# Mutating a nanobody against the nickel-binding domain of NikR

A histidine, whose ring can both exchange hydrogen bonds and lie flat against other side chains, stood on a helix in the middle of the site studied here. The target was a protein containing the C-terminal nickel-binding domain of the transcription factor NikR, and the binder was a 117-residue nanobody. All complexes were modeled, so both structures and binding outcomes were predictions rather than measurements.

Target sequence: MNYSSRSDAVRDAIHKFLQEHRWYHMLEHKSHFLLSLLYEEGSKHQVTEVLHRHNRVIHSSSHTHFDGRCADQLVLLGPGADIAALMRELAGVKDVRVCNCIV

Starting nanobody: QVQLQESGGGLVQAGGSLRLSCAASGSILSDYSVGWYRQAPGKQRELVAVIYDDSTLYADSVKGRFTISRDNAKNTVYLQMDSLRPEDTAVYYCNALSMSYGDGNYWGQGTQVTVSS

Predicted complex (target, then binder):
Amino acid sequence: MNYSSRSDAVRDAIHKFLQEHRWYHMLEHKSHFLLSLLYEEGSKHQVTEVLHRHNRVIHSSSHTHFDGRCADQLVLLGPGADIAALMRELAGVKDVRVCNCIV
Amino acid sequence: QVQLQESGGGLVQAGGSLRLSCAASGSILSDYSVGWYRQAPGKQRELVAVIYDDSTLYADSVKGRFTISRDNAKNTVYLQMDSLRPEDTAVYYCNALSMSYGDGNYWGQGTQVTVSS
């Protein structure tokens, strides 16, 4: 990024500071990840085991049925590395679809 | 909200047995996947056993020695611990994670199990 004046450099520094403050605030107060799972009933055993092994990042969960399948909604809260570990294990379960978003 | 209360912990000699209980109020435990966890000093909390619907899961370290069961009339889940070893020494926690109609993720306060050699 080209610096064109002292005012521009200060403005850029302020924007970076505010962006980092926003990230820190989100991590500190509202670092939630939404994870939706869609899977066949036959995979329920494996999904249940994975969720319990990673229970420390699960703030809350709900379970419903959709068209002969299981649908879970998970609110995750925790260190990003621990959440990534959960997502990697879920990706290894046969016939499980995972959709996530950062809130 | 669901409240979970563990009981049955204590001091036992190696090779002995204990039965832990997890009684719930505020919801029906059969609507949840119910797990027992344990945490030894300086270690991470680890899964021991799970019961959900008519299925059970066990950690490899306790398979064949521990049995998880449910009494729906008492709204209580049990962990029968046989052939106890010093390495089973930990605080044991009951957990309810939604699997049907329930919502949320609930934990009890923990009960201490100490296995002496």

Residues are numbered sequentially along each chain, not by an antibody scheme. That histidine, target H52, shared a helical stretch with K44, H45, T48, E49 and N55, which led through I58 into a strand running from H59 to H63. Each variant was made from the best design so far, called the template, and compared with it. Mutations always refer to the binder.

## N105D

N105, in CDR3, hydrogen-bonded to target N55 and to the backbone of target I58. Consider N105D, which greatly worsened predicted binding. The variant had no reliably modeled position on the target. Aspartate matches asparagine in size but carries a charge and cannot donate a hydrogen bond, so the amide's donor role was probably needed.

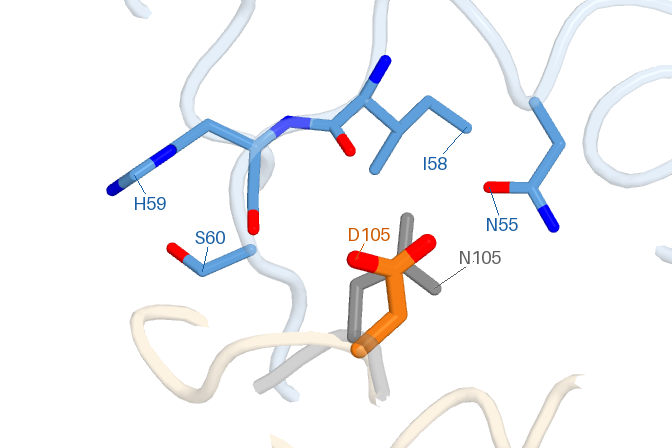
N105D overlaid on the template's pose near target N55, I58, H59 and S60, with the old side chain gray, the new one orange and target residues blue. In every panel, a dashed line is a polar contact in that particular model; a bond that most other predictions lack is treated as absent in the text.

## V50W

V50, in CDR2, rested against target H52. Here is what V50W did to the binder: it lowered predicted affinity sharply. No dependable complex emerged, and the likeliest explanation was that the large indole did not fit the space beside the histidine.

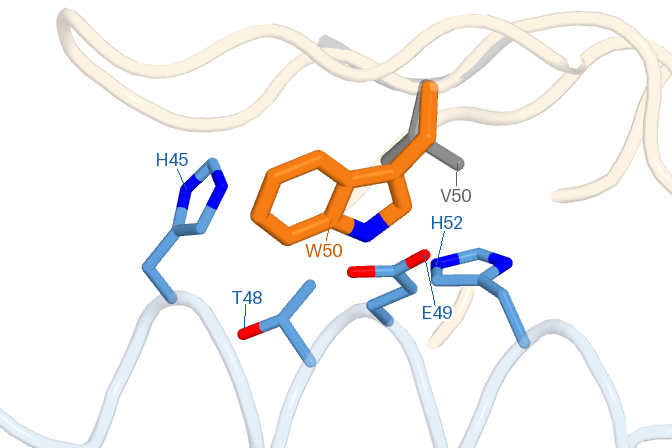
V50W overlaid on the template's pose near target H45, T48, E49 and H52.

## L57Y

L57, also in CDR2, lay against target H45 and E49. In the L57Y variant, the binder's predicted hold on the target was essentially unchanged. The tyrosine kept the contact with E49 but not with H45, suggesting a position with room for different shapes. The template retained leucine.

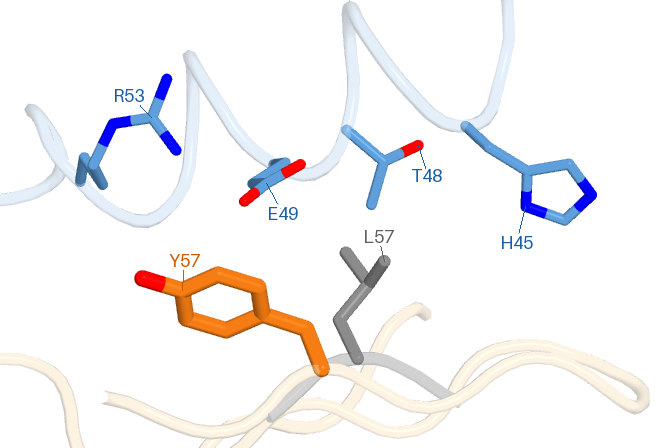
L57Y with target H45, T48, E49 and R53.

## L97F

L97, in CDR3, nestled among target L51, H52, I58 and S61, between helix and strand. L97F worsened predicted binding and left the binder's placement uncertain. Phenylalanine is hydrophobic like leucine, but its broad, rigid ring may have suited this recess poorly.

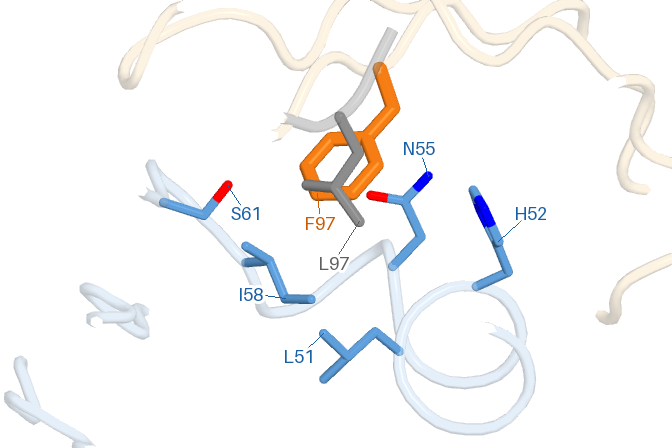
L97F with target L51, H52, N55, I58 and S61.

## V50R + N95Y

V50 touched target H52, while N95, in CDR3, hydrogen-bonded to target N55. Here is what V50R + N95Y did: it cut predicted affinity severely. The modeling settled on no convincing arrangement. Both mutations added bulk, one brought a charge and the other removed an amide, so either could have been responsible.

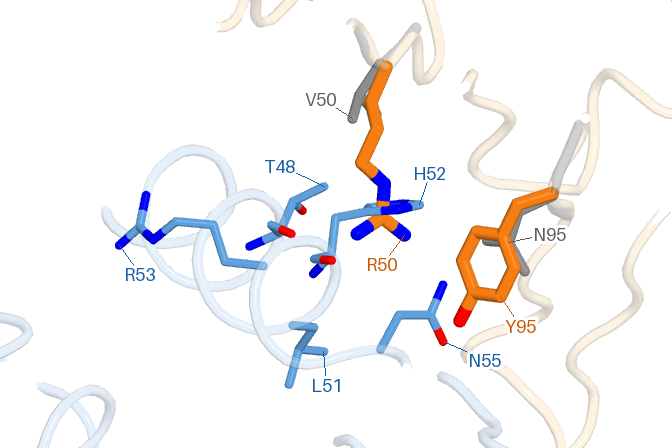
V50R + N95Y overlaid on the template's pose near target T48, L51, H52, R53 and N55.

## T56A + G104A

T56, in CDR2, only grazed target H45, whereas G104, in CDR3, hydrogen-bonded through its backbone to target S61. In the T56A + G104A variant, the predicted hold was much weaker, and no binding mode could be trusted. G104A was the likelier cause, since even a methyl group can crowd closely paired backbones or restrict a loop's shape, but it was not tested alone.

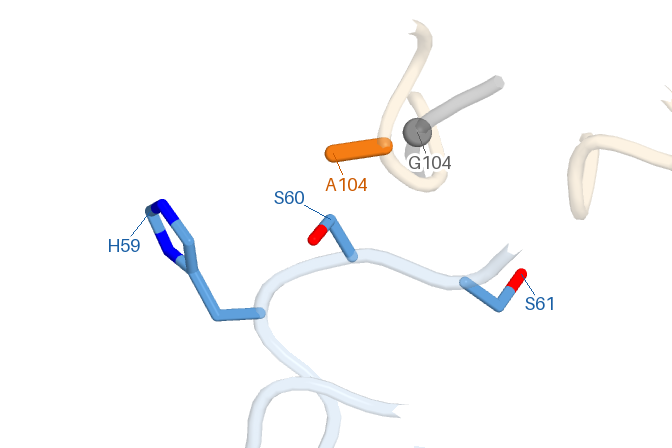
G104A overlaid on the template's pose near target H59, S60 and S61.

## V50Y + G104H

This pair replaced the valine beside target H52 and the glycine bonded to target S61. Consider V50Y + G104H, which made predicted binding far worse. The complex was again poorly defined. Rings at two close-fitting positions plausibly kept the surfaces apart, although their effects could not be separated.

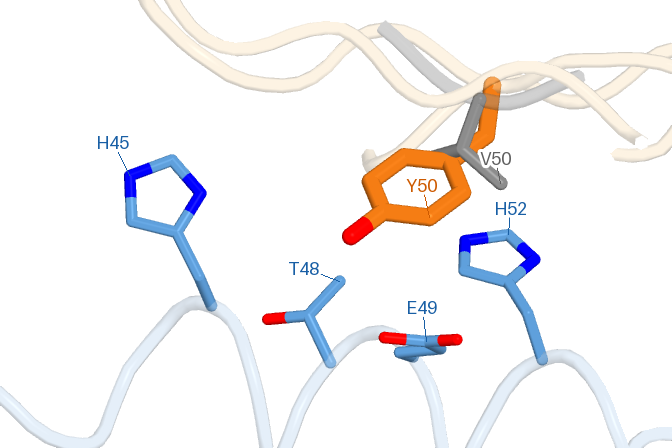
V50Y with target H45, T48, E49 and H52.

## V50L + M99I

V50 contacted target H52, and M99, in CDR3, contacted target T48. Here is what V50L + M99I did: it kept predicted affinity about level. L50 reached target E49 as well as H52. I99 lay against target K44, and its backbone hydrogen-bonded to K44 and H63. Binder Y52 gained a hydrogen bond to E49 but lost its packing with K44. Position 50 apparently accepted a modestly larger aliphatic residue, but neither mutation was kept.

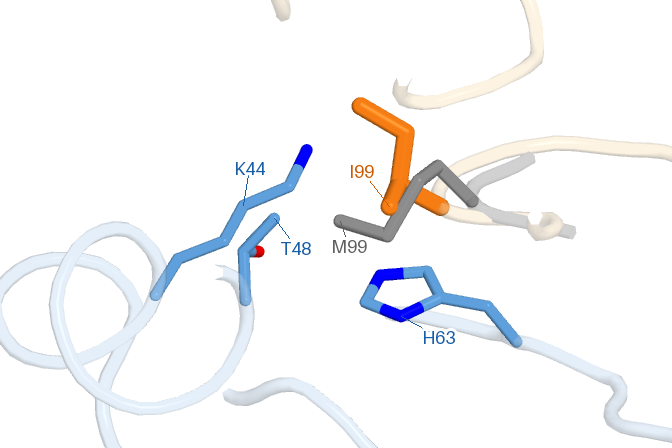
M99I with target K44, T48 and H63.

## D53R + L57S

D53, in CDR2, formed a salt bridge with target K44, and L57 touched target H45 and E49. In the D53R + L57S variant, the predicted hold was about the same. R53 put a positive charge near K44, while S57 hydrogen-bonded to E49. Binder S33 also gained a hydrogen bond to target T48 but lost its packing with H52. Either the salt bridge contributed little or the new bonds offset its loss. The template stood.

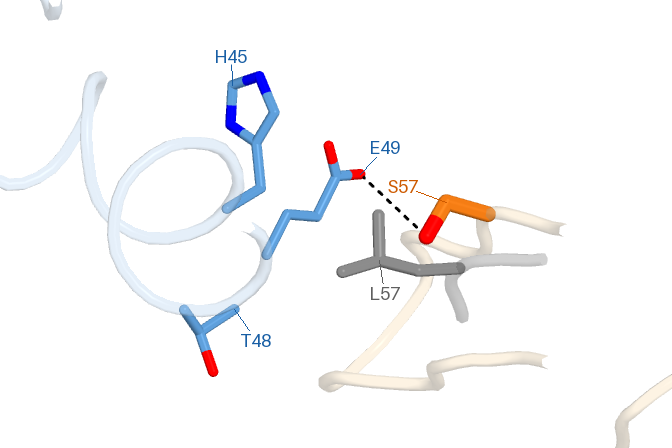
L57S with target H45, T48 and E49.

## L57F + M99Y + D103Y

L57 lay against target H45 and E49, M99 met target T48, and D103, in CDR3, only brushed target S61 and S62. Consider L57F + M99Y + D103Y, which improved predicted binding and became the template.

F57 kept contact with E49. Y99 lay against K44 and T48, with backbone hydrogen bonds to K44 and H63, and Y103 skimmed S60 through S62. Binder S98 gained hydrogen bonds to target S61 and the S62 backbone, and binder Y52 gained one to E49. CDR3 may have sat better along the strand, but this comparison could not credit any single mutation.

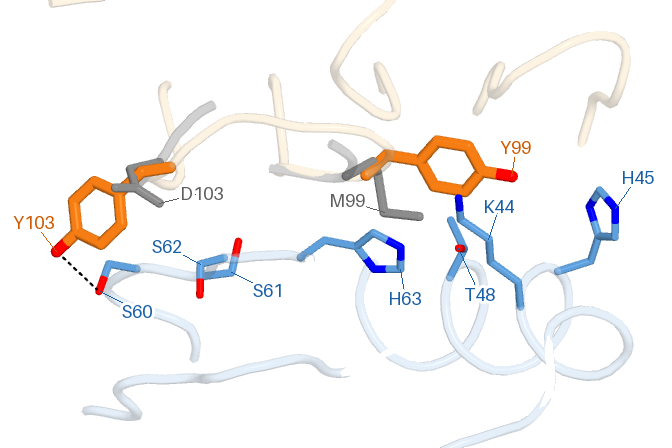
M99Y and D103Y with target K44, H45, T48 and S60 through H63.

## Y99M

Y99 touched target K44 and T48 and made backbone hydrogen bonds to K44 and H63. Here is what Y99M did: it lowered predicted affinity. Methionine kept only the K44 contact. Binder S98 and Y52 lost their newly gained hydrogen bonds, although D53 formed its salt bridge with K44. In this template, tyrosine seemed to support the neighboring contacts, and it was retained.

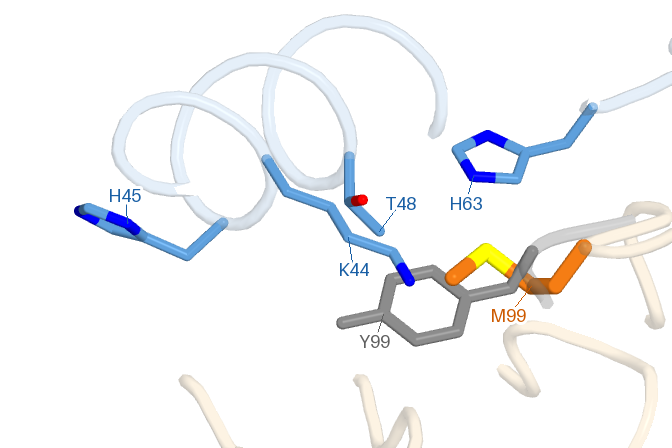
Y99M with target K44, H45, T48 and H63.

## S33D + S100R + Y103D

S33, in CDR1, touched and hydrogen-bonded to target H52. In CDR3, S100 lightly met target K44 and H63, and Y103 skimmed the strand. In the S33D + S100R + Y103D variant, the predicted hold was weaker. D33 preserved both interactions with H52, R100 found no lasting partner, and D103 only grazed S60. Binder Y52 lost its packing with H45 and its bond to E49. New charges without new salt bridges may have been costly, but blame could not be assigned to one.

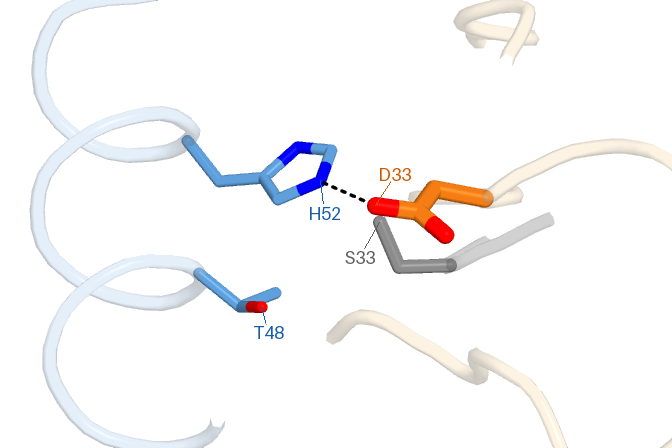
S33D with target T48 and H52.

## G102S + G104L

G102, in CDR3, made slight contact with target S61 through H63, and G104 was the glycine that paired with S61. Consider G102S + G104L, which greatly worsened predicted binding. No credible docking remained. Like the earlier replacements of G104, this one came with a second mutation, but their shared result suggested that the position had no room for a side chain.

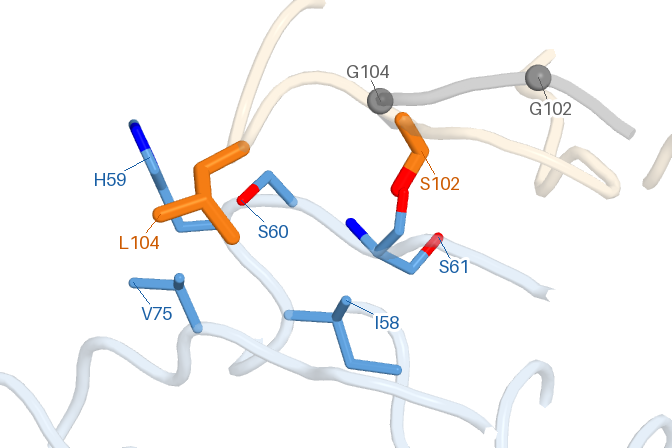
G104L and G102S overlaid on the template's pose near target I58, H59, S60, S61 and V75.

## G102H

Here the glycine skirting target S61 through H63 was changed alone. G102H lowered predicted affinity. The histidine remained just as peripheral, while binder S98 traded its side-chain hydrogen bonds to the strand for a backbone bond and packing with target S61. Any effect was probably indirect, through the shape of the loop.

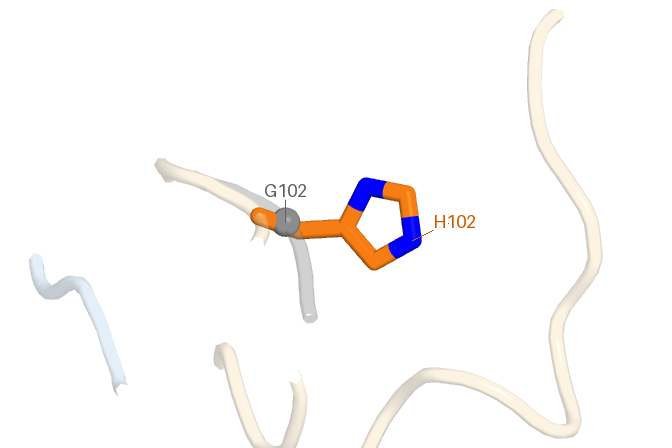
G102H, with no target residue close enough to be drawn.

## N95H

N95 supplied a hydrogen bond to target N55. In the N95H variant, the predicted hold was far weaker, and the binder could not be placed with confidence. Histidine can also form hydrogen bonds, but its larger ring presumably failed to reproduce the geometry of the amide.

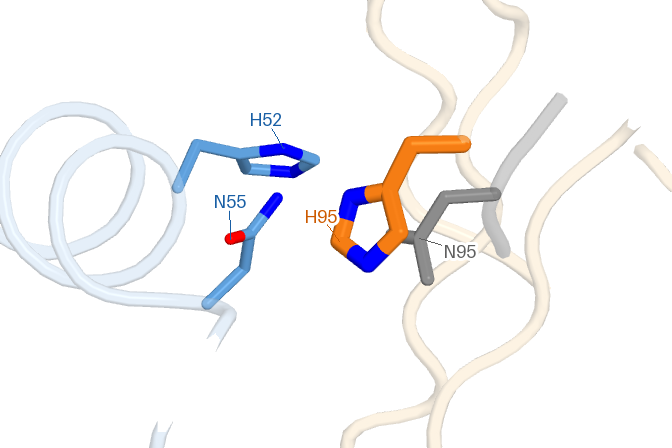
N95H with target H52 and N55.

## G102I

G102 still lay at the fringe of target S61 through H63. Consider G102I, which improved predicted binding and became the template. Isoleucine itself only brushed S61 and S62. Elsewhere, the salt bridge from binder D53 to target K44 returned, binder Y52 switched its hydrogen bond from E49 to H45, and binder L97 exchanged contact with L51 for S61. A β-branched residue may have steadied the loop in a way histidine did not, but the contacts did not explain the difference.

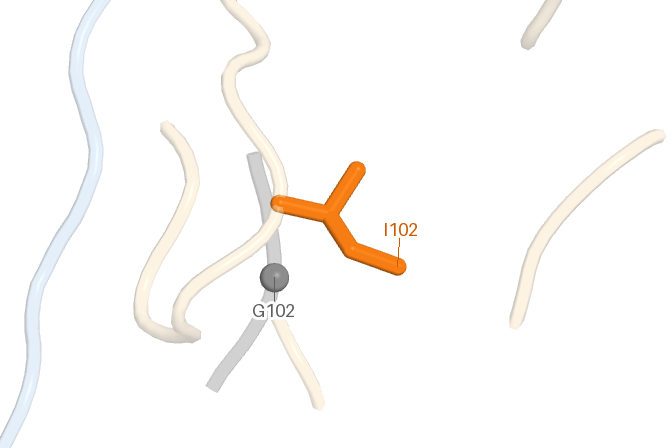
G102I, with no target residue near enough to be shown.

## F57I + Y99M

In the new template, F57 lay against target T48 and E49, and Y99 against target H63. Here is what F57I + Y99M did: it raised predicted affinity, and both mutations were carried forward. I57 touched H45 as well as T48 and E49, while M99 contacted K44. Because Y99M alone had been unfavorable earlier, a closer fit of I57 to the helix was a plausible cause. However, G102I had since altered the loop, so the value of methionine might also have changed.

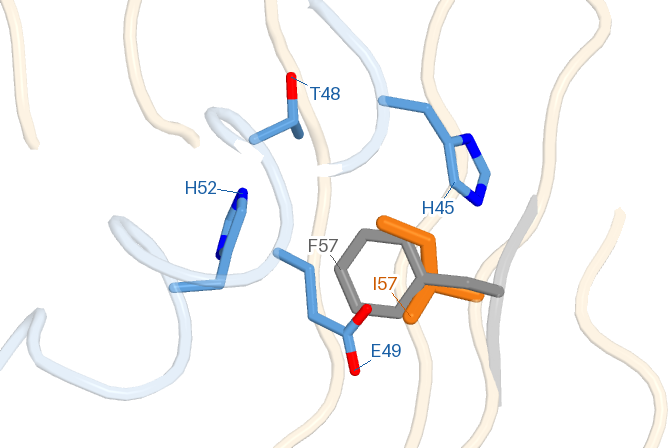
F57I with target H45, T48, E49 and H52.

## Y101F

Y101, in CDR3, formed a backbone-to-backbone hydrogen bond with target H63. In the Y101F variant, the predicted hold was effectively unchanged. The bond persisted, as expected of an interaction that did not use the tyrosine hydroxyl. The template kept Y101.

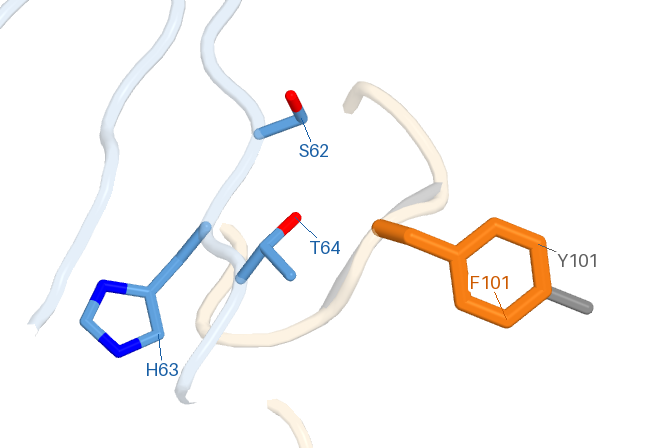
Y101F with target S62, H63 and T64.

## N95G

N95 still hydrogen-bonded to target N55. Consider N95G, which greatly worsened predicted binding. Glycine lost that bond and only grazed H52. Binder L97 picked up contacts with target N55 and I58, while binder Y103 lost one with target V75. Since shrinking the residue was unfavorable just as enlarging it had been, crowding was an insufficient explanation, and the amide itself probably mattered.

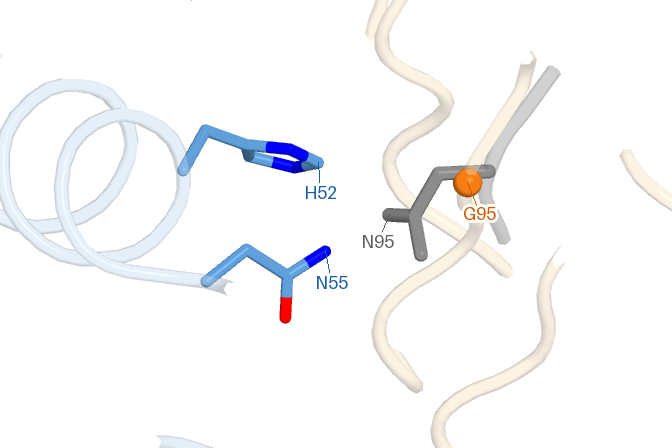
N95G with target H52 and N55.

## The final design

The best design came from the F57I + Y99M variant and differed from the start by L57I + G102I + D103Y, position 99 having returned to methionine. It was predicted to bind far better than the starting nanobody, with a confidently modeled interface.

Final nanobody: QVQLQESGGGLVQAGGSLRLSCAASGSILSDYSVGWYRQAPGKQRELVAVIYDDSTIYADSVKGRFTISRDNAKNTVYLQMDSLRPEDTAVYYCNALSMSYIYGNYWGQGTQVTVSS

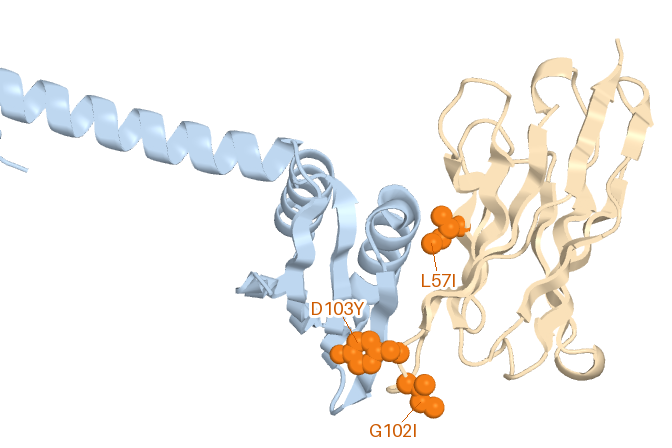
The final complex, with the target pale blue, the binder pale orange and the side chains that differ from the start shown as orange spheres.

## What the target favored

The predictions favored a close fit around target H52 and N55. Binder S33, Y37, L47, V50 and L97 surrounded the histidine, with a compact aliphatic residue suiting position 50 and leucine preferred over phenylalanine at 97. Target N55 was best served by asparagines at binder positions 95 and 105, alongside framework Y37 and W107.

Along the target strand, the predictions favored backbone pairing, from binder S100 and Y101 to H63 and from G104 to S61. Binder Y103 ended up spread across target S60 through S62, Q73 and V75, although its contribution was never isolated. At position 102, isoleucine outperformed glycine and histidine despite little direct contact.

The start of the helix was more forgiving. Binder Y52 lay against target K44, H45 and T48, and D53 paired with K44. Position 57 tolerated varied side chains, with isoleucine in the best design, and either methionine or tyrosine served at 99, depending on the surrounding mutations.

The changes to avoid, by these predictions, were bulky residues at 50 or 97, loss of the amide at 95 or 105, and probably any side chain at 104.